The target is a PqqD family protein from a Methanophagales archaeon: MAEVINKKGELAKNQDGTVVLVNEKEQAFQADEPIIAIWQMCDGTRTKEDISTIVIEQTSMTTEDAEKLVSDIIGKLKEVELVT

The starting binder is a nanobody (VHH) of 118 residues: QVQLQESGGGLVQAGGSLRLSCAASGSISGILSTGWYRQAPGKEREFVAAILFNGFTRYADSVKGRFTISRDNAKNTVYLQMNSLKPEDTAVYYCAVSKYSGGFEYYWGQGTQVTVSS

Co-folded model of the target and the binder:
Amino acid sequence: MAEVINKKGELAKNQDGTVVLVNEKEQAFQADEPIIAIWQMCDGTRTKEDISTIVIEQTSMTTEDAEKLVSDIIGKLKEVELVT
Amino acid sequence: QVQLQESGGGLVQAGGSLRLSCAASGSISGILSTGWYRQAPGKEREFVAAILFNGFTRYADSVKGRFTISRDNAKNTVYLQMNSLKPEDTAVYYCAVSKYSGGFEYYWGQGTQVTVSS
Repeated sequence: MAEVINKKGELAKNQDGTVVLVNEKEQAFQADEPIIAIWQMCDGTRTKEDISTIVIEQTSMTTEDAEKLVSDIIGKLKEVELVT
Repeated sequence: QVQLQESGGGLVQAGGSLRLSCAASGSISGILSTGWYRQAPGKEREFVAAILFNGFTRYADSVKGRFTISRDNAKNTVYLQMNSLKPEDTAVYYCAVSKYSGGFEYYWGQGTQVTVSS
């Protein structure tokens, strides 16, 4: 059963102006724009498959590329407790 | 292969406005973000603004409130509306694209000169 994905943590800026994602354990992770974009899409209403569909619609990448991109990013976000 | 063509640069007096365009062509599927960077003589290239595939935008603090990035998907073109221009905005402005196609790819335009006179 596919579950919806909920982002955790916060988007923040370091003192030098770089953008980071901070999990609930106050660990900061530097993230580029695609990671931040997908993290922001994890709003508790979307499954991984829903996110992949949006990526395909908005970028016209292949299904294979979209599934790999989204799966890799969600996996990393889970590892660092930035999504549930 | 993505080709980027900037246009809209030129000479303008302080307080004026310009709109830059970045038209993308070639293999344009998979674009994740389009952004603008600028480089003044003797300085490092700096981030100005970006628009992501999902419509989110980011701005450098120095341009927030004055510049607006937008996208026209039918024309594969990203715009940078620059209002309330200052002499310190003088620079070559570069369009840049990030793309995913079996991996991440990055493309840059050749740049367009913006000169703001006092």

The site on the target is mostly helical. One stretch supplies E33, P34, A37, I38, Q40 and M41, another V55, Q58 and T59, and a third D65, K68, L69 and D72, while D32, S60 and M61 lie in loops. The nanobody approaches with all three of its binding loops, CDR1, CDR2 and CDR3.

Every structure and binding outcome here is computed, and none is measured. Residues are numbered sequentially along each chain, not by an antibody scheme. Changes are always in the binder, and each mutant is built on and compared with the baseline, the best design up to that point.

What does L32Q, in CDR1, do to the starting design?

Prediction: The modelled interaction gets much weaker. Binder L32 rests against the target's P34 and L69, and with glutamine there the complex has no reliable placement. Glutamine is similar in size but ends in a polar amide, which these two nonpolar residues cannot satisfy with side-chain hydrogen bonds. The likely lesson is that this position needs a hydrophobic side chain.

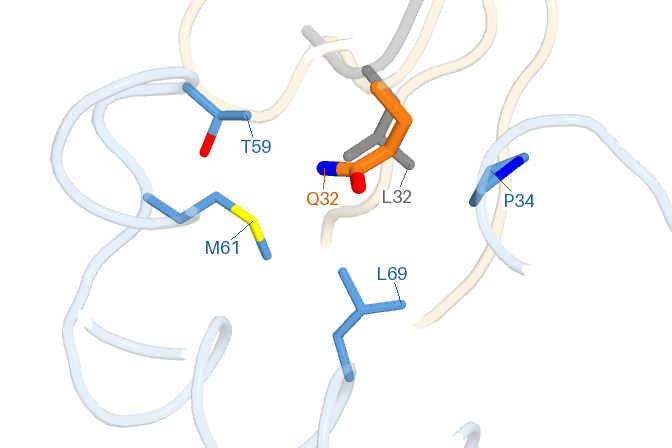
L32Q is shown near target P34, T59, M61 and L69, with the old side chain in gray, the new one in orange and the target's residues in blue. The close-ups each come from a single predicted structure, whose polar contacts are dashed; some don't hold up in repeat predictions, and the text doesn't count them.

How does I31Y/F104Y, which places tyrosines in CDR1 and CDR3, compare?

Prediction: This mutant is expected to be a far weaker binder, and its position on the target becomes uncertain. Binder I31 only grazes target T59, whereas binder F104 shares the P34 and L69 patch with L32. A hydroxyl at 104 may be unwelcome on that greasy surface, or a ring at 31 may crowd CDR1. The pair does not separate these possibilities.

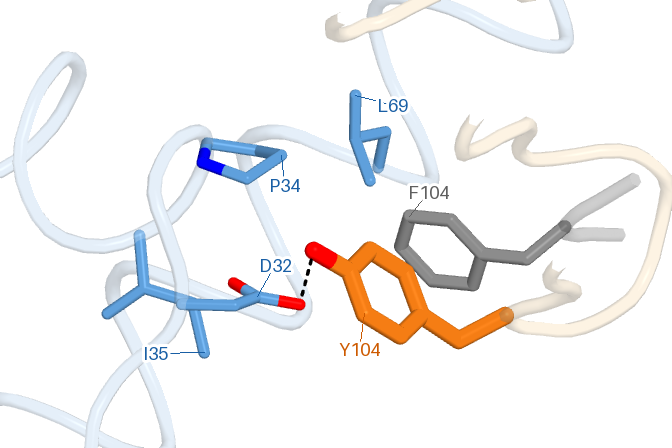
F104Y is shown with target D32, P34, I35 and L69.

What follows from L52I/G103A, in CDR2 and CDR3?

Prediction: The pair is predicted to bind better and becomes the baseline. Binder L52 touches target E33 and A37, while I52 keeps only E33. Neither glycine nor alanine at 103 makes a lasting contact. Nearby, binder F53 picks up target P34 as F104 lets go of it. The contacts do not clearly explain the gain. A branched isoleucine or a less flexible alanine could help shape its loop, but neither can be credited alone.

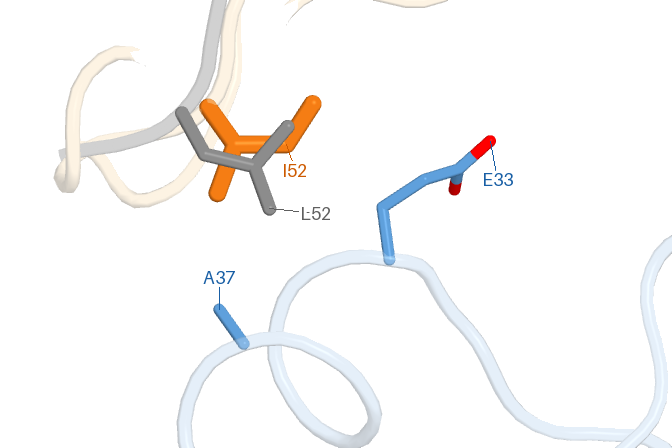
L52I is shown with target E33 and A37.

Where does Y100E/Y106F, a double change in CDR3, leave the design?

Prediction: It scores far below the baseline, with no dependable model of the complex. Binder Y100 lies against target M61, D65 and L69. Glutamate removes the ring and brings a negative charge toward D65, which is plausibly the greater cost. Binder Y106 only brushes target D32, though its change may also contribute.

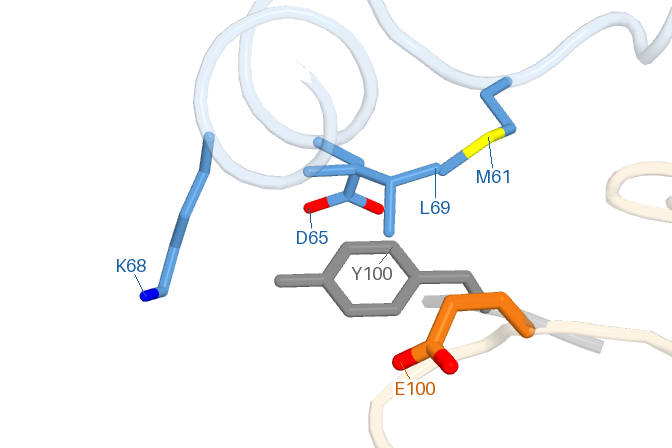
Y100E is shown with target M61, D65, K68 and L69.

What happens when CDR2 takes two amide side chains, F53Q/R58N?

Prediction: Binding is predicted to diminish sharply, and the nanobody no longer settles convincingly on the target. Binder F53 spans target P34, A37, M41, V55, Q58 and T59, a largely nonpolar hollow that suits a phenyl ring. Binder R58 touches target V19 and forms a salt bridge with E33. The mutant gives up both the ring and the charge, so either loss could be responsible.

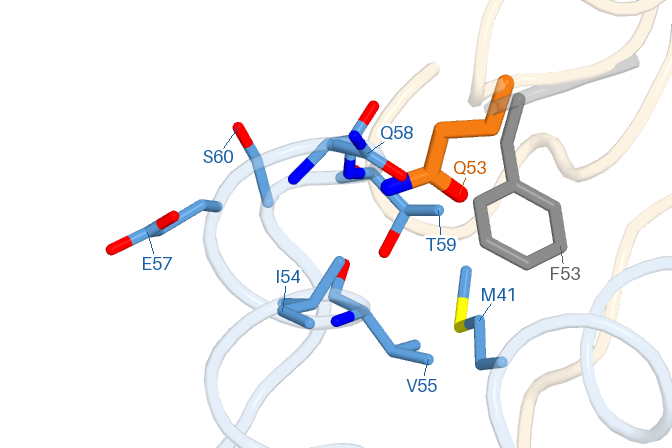
F53Q, laid onto the earlier design's pose, is shown with target M41, I54, V55, E57, Q58, T59 and S60.

Does S29A, in CDR1, make a difference?

Prediction: The modelled interaction is essentially unchanged, and the baseline keeps its serine. Both side chains sit against target S60. The hydroxyl at binder position 29 therefore seems dispensable, with either small residue able to make the contact.

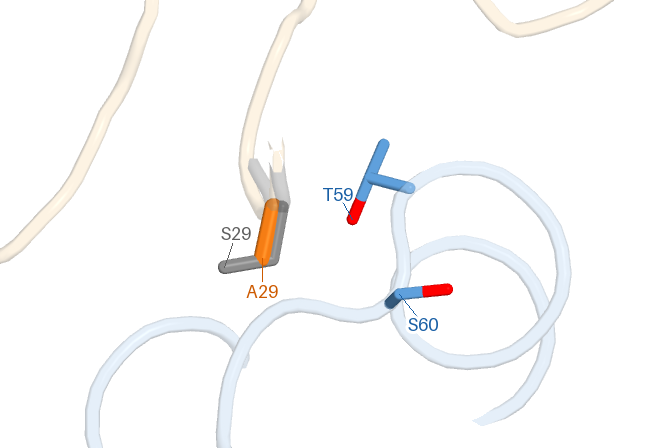
S29A is shown with target T59 and S60.

How does R58L/Y59D, at the end of CDR2, fare?

Prediction: This mutant scores above the baseline and replaces it. The salt bridge from binder R58 to target E33 disappears, and L58 only skims target V19, E33 and I36. Binder Y59 has no consistent contact, but D59 makes a hydrogen bond involving backbone with target K13. Elsewhere, binder S33 meets target E33, binder N54 touches target A37 and hydrogen-bonds to Q40, and binder F53 leaves P34.

An acidic residue near a lysine is chemically reasonable, although the gain belongs to the pair. Arginine at 58 is evidently not essential, which casts more suspicion on F53Q in the earlier mutant.

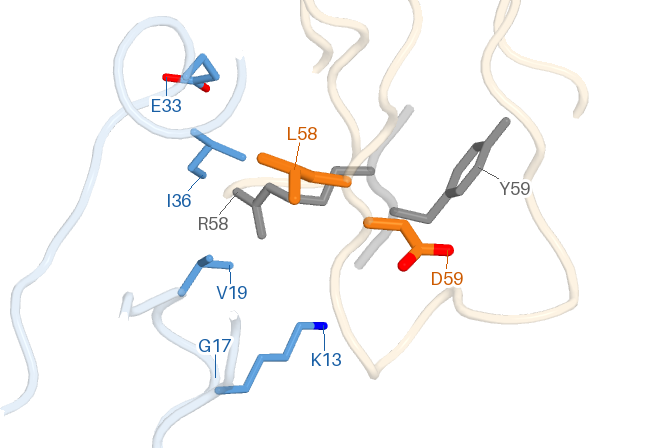
R58L/Y59D is shown with target K13, G17, V19, E33 and I36.

What if G30F/F53G adds a phenyl ring to CDR1 and removes one from CDR2?

Prediction: The mutant is predicted to bind far worse, and no trustworthy arrangement of the two proteins emerges. Binder G30 makes a hydrogen bond between its backbone and that of target T59, a close approach that a large ring could obstruct. Glycine at binder position 53 leaves nothing to fill the hollow lined by target A37, M41, V55, Q58 and T59. Either change could account for the result.

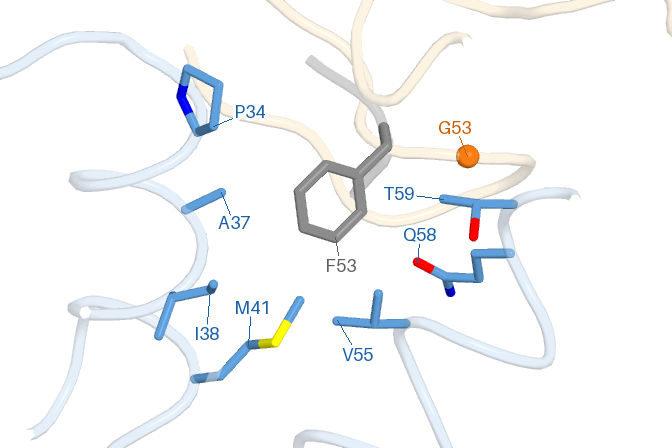
F53G is shown with target P34, A37, I38, M41, V55, Q58 and T59.

How does CDR3 respond to Y100A/G102K?

Prediction: The modelled interaction weakens greatly, leaving the binding geometry unresolved. Alanine cannot cover target M61, D65 and L69 as binder Y100 does. A lysine might seem a good partner for target D65, but binder G102 already hydrogen-bonds to that residue through its backbone, and a long side chain could disturb the turn. Lost bulk and a distorted loop are both plausible causes.

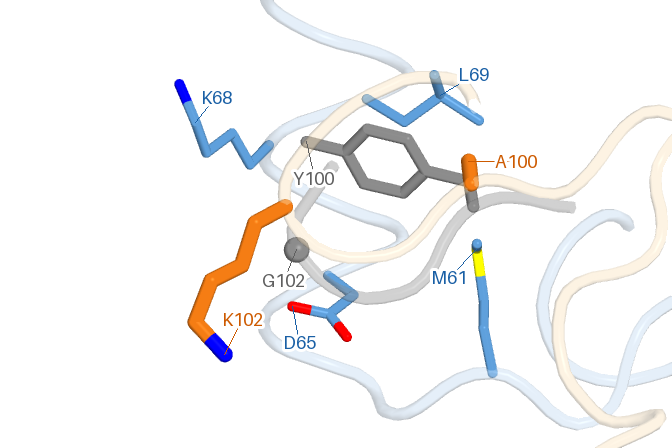
Y100A/G102K is shown with target M61, D65, K68 and L69.

What is the effect of N54G/D59K, both in CDR2?

Prediction: A much weaker binder is expected. Binder N54 touches target A37 and M41 and hydrogen-bonds to Q40, whereas G54 only grazes target Q58. Binder K59 loses the bond that D59 makes with target K13, and the two lysines may repel. Binder F56 also leaves target L11 and I36, and binder S33 leaves E33. New contacts, including a hydrogen bond from binder Y37 to target E33, apparently do not compensate.

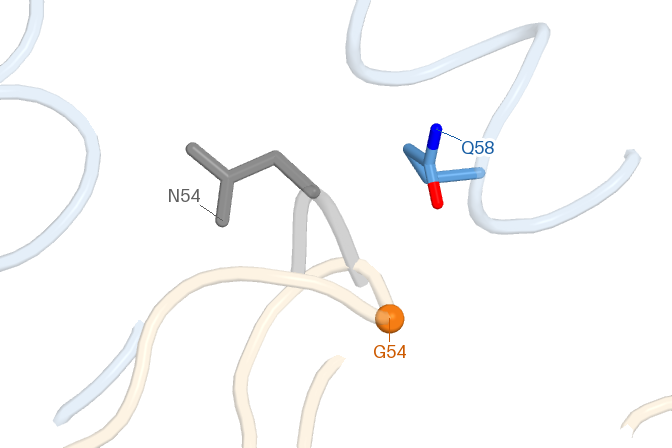
N54G is shown with target Q58, with the old binder laid onto the new pose.

What comes of placing two aliphatic residues in CDR2 with N54L/F56I?

Prediction: The pair is predicted to diminish binding greatly. Binder L54 keeps target M41 and reaches target I54 and Q58, but it loses A37 and the hydrogen bond to Q40. Binder F56 covers target L11, I36 and Q40, while I56 meets only A37. The loop seems to fit this surface less well without the amide and the flat ring, though their shares are unknown.

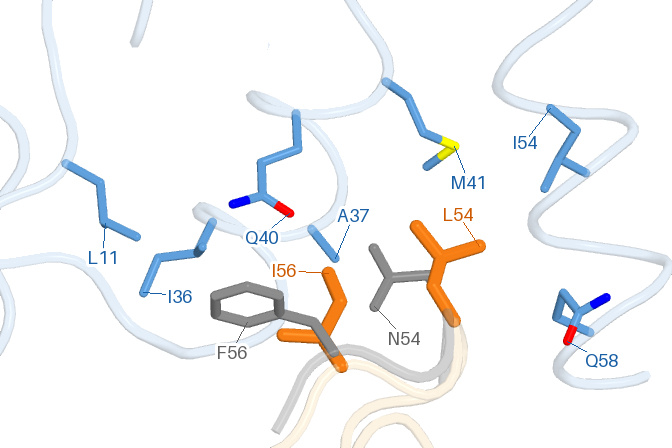
N54L/F56I is shown with target L11, I36, A37, Q40, M41, I54 and Q58.

And how does A50P/F56L, also in CDR2, turn out?

Prediction: It falls far below the baseline in the predicted ranking. Alanine and proline at binder position 50 both just brush target E33. Binder L56 retains target Q40 but not L11 or I36. Binder L32 gains target L69, while the S33 contact with E33 and the N54 bond to Q40 are lost. A smaller residue at 56 again accompanies a drop, but proline, which lacks a backbone NH, could also upset the strand leading into the loop.

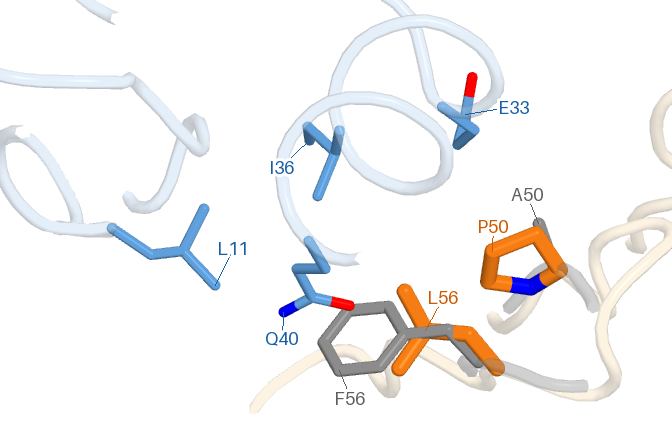
A50P/F56L is shown with target L11, E33, I36 and Q40.

What does N54L/L58F do in the same loop?

Prediction: The modelled interaction becomes much weaker. Binder L54 touches target A37 and M41 but has no side-chain group to bond with Q40. Binder F58 presses more fully against target E33 and I36 than leucine does, and binder L32 and I52 gain target L69 and A37. However, binder F56 loses target L11 and I36, and binder S33 loses E33. The larger ring may displace its neighbor, or the missing asparagine may matter, since every mutant lacking it scores lower.

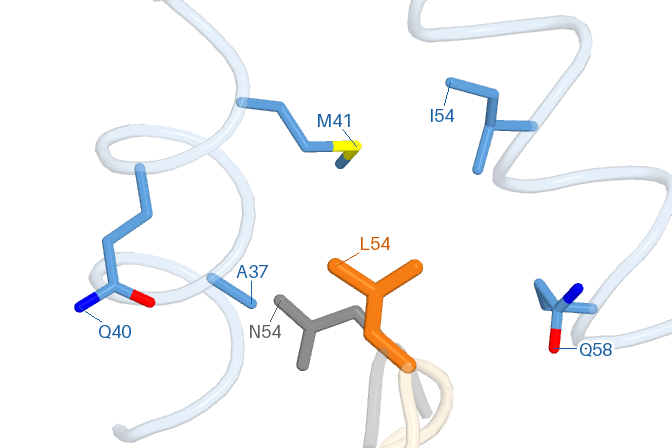
N54L is shown with target A37, Q40, M41, I54 and Q58.

What happens with the single change S33K in CDR1?

Prediction: It is predicted to boost binding and becomes the new baseline. Binder S33 merely touches target E33, whereas K33 forms salt bridges with both D32 and E33 of the target. A long, positive side chain suits these adjacent acids, which probably explains the gain. Binder L32, F53 and L58 also gain contact with target L69, P34 and E33, respectively.

Meanwhile binder N54 loses target A37 and its bond to Q40, and binder F56 loses L11. Those contacts are thus not indispensable, and their loss may not fully explain the preceding drops.

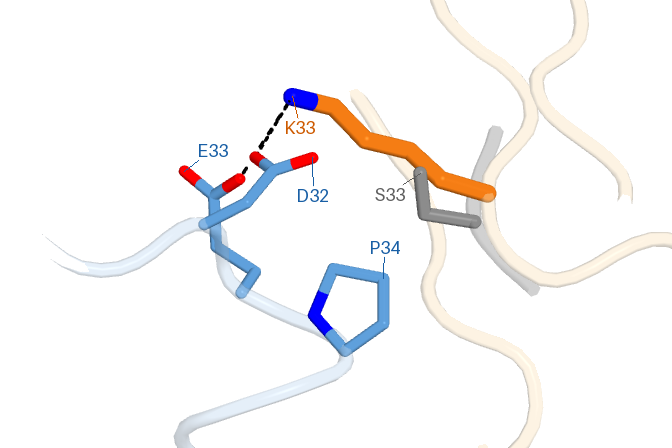
S33K is shown with target D32, E33 and P34.

How do two asparagines in CDR1, G30N/L32N, affect the design?

Prediction: The mutant is expected to bind far worse, and the model cannot place it with confidence. N30 adds a side chain where the binder's backbone meets that of target T59. N32 offers a polar amide to target P34 and L69. The latter echoes L32Q, although either change could be harmful here.

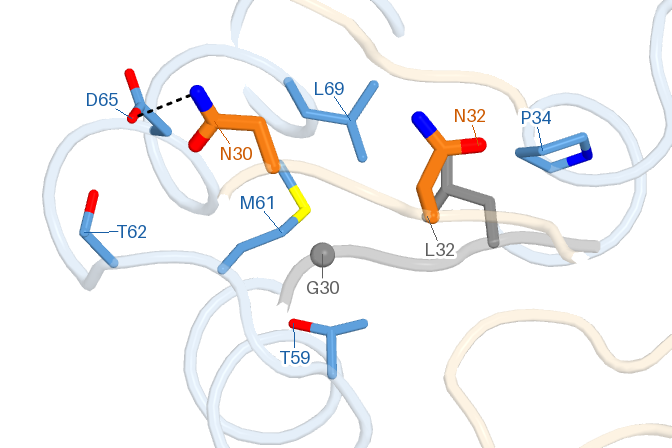
G30N/L32N is shown with target P34, T59, M61, T62, D65 and L69.

What does Y100F, which removes a hydroxyl from CDR3, change?

Prediction: It scores about level with the baseline, so tyrosine stays. Binder F100 keeps the contacts with target M61, D65 and L69 and adds K68. Taken with the glutamate and alanine mutants, this suggests that the ring does the work and the hydroxyl adds little.

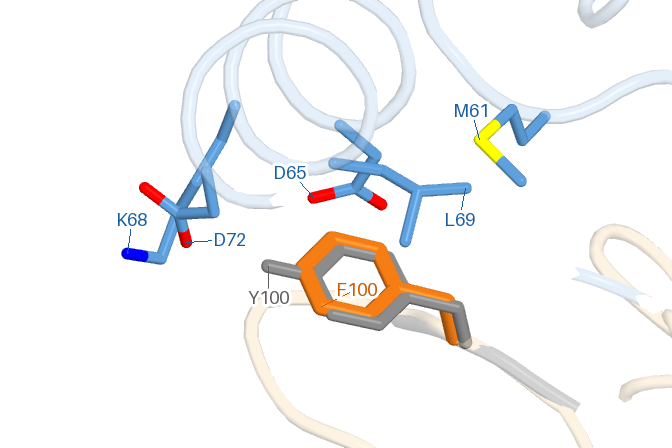
Y100F is shown with target M61, D65, K68, L69 and D72.

What does G30I do in CDR1?

Prediction: Predicted binding becomes far weaker. The backbone bond to target T59 is gone, and binder I30 lies against target M61 and D65. Binder Y100 loses those same two residues and shifts toward D72, while binder G102 loses its bond to D65. Binder F53 and F104 find target I38 and I35, without rescuing the result. This lone change suggests that a bulky side chain at 30 pushes the interface out of register, consistent with the phenylalanine and asparagine mutants.

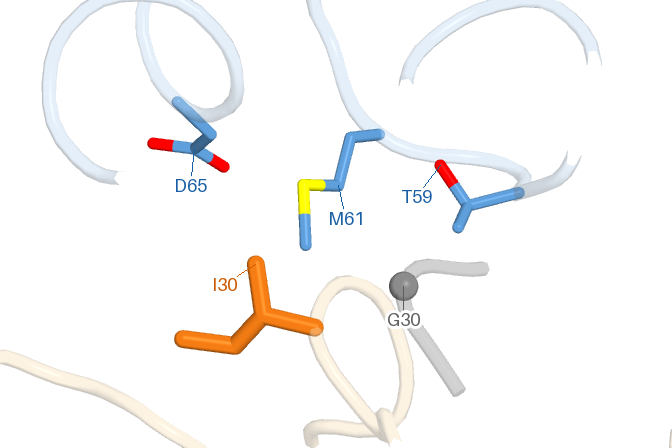
G30I is shown with target T59, M61 and D65.

The best design overall carries S33K/L52I/R58L/Y59D/G103A. It is predicted to bind far better than the start, and its interface is modelled with confidence.

Its sequence is: QVQLQESGGGLVQAGGSLRLSCAASGSISGILKTGWYRQAPGKEREFVAAIIFNGFTLDADSVKGRFTISRDNAKNTVYLQMNSLKPEDTAVYYCAVSKYSGAFEYYWGQGTQVTVSS

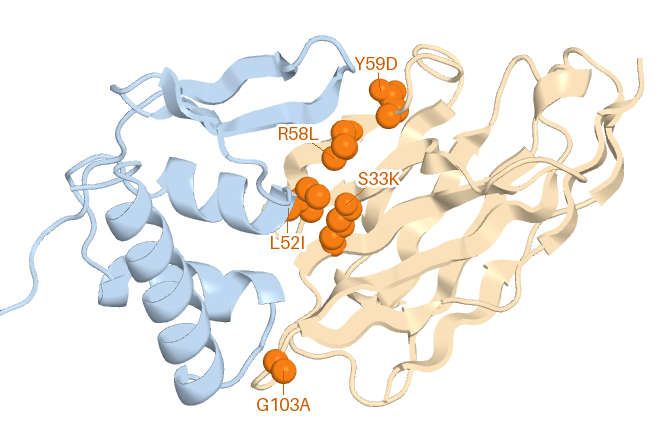
The whole final complex is shown with the target in pale blue, the binder in pale orange and the side chains that differ from the start as orange spheres.

The predictions favor a binder that covers this target's nonpolar patches with hydrophobic side chains. That means leucine at binder position 32 against target P34 and L69, phenylalanine at 104 beside L69, phenylalanine at 53 in the hollow around target A37, M41 and V55, and an aromatic ring at 100 over target M61, D65 and L69. They also favor lysine at binder position 33, facing the target's D32 and E33, and glycine at 30, where the backbone bonds to target T59. Serine or alanine serves at 29.

Support for F53, F104, the ring at 100 and G102, whose backbone bonds to target D65, comes largely from paired changes and is less certain. The same holds for keeping binder N54 and F56 and for adopting I52, L58, D59 and A103. On these predictions, the changes to avoid are added bulk at 30, polar amides at 32 and, more tentatively, small or polar replacements for the rings at 53 and 100.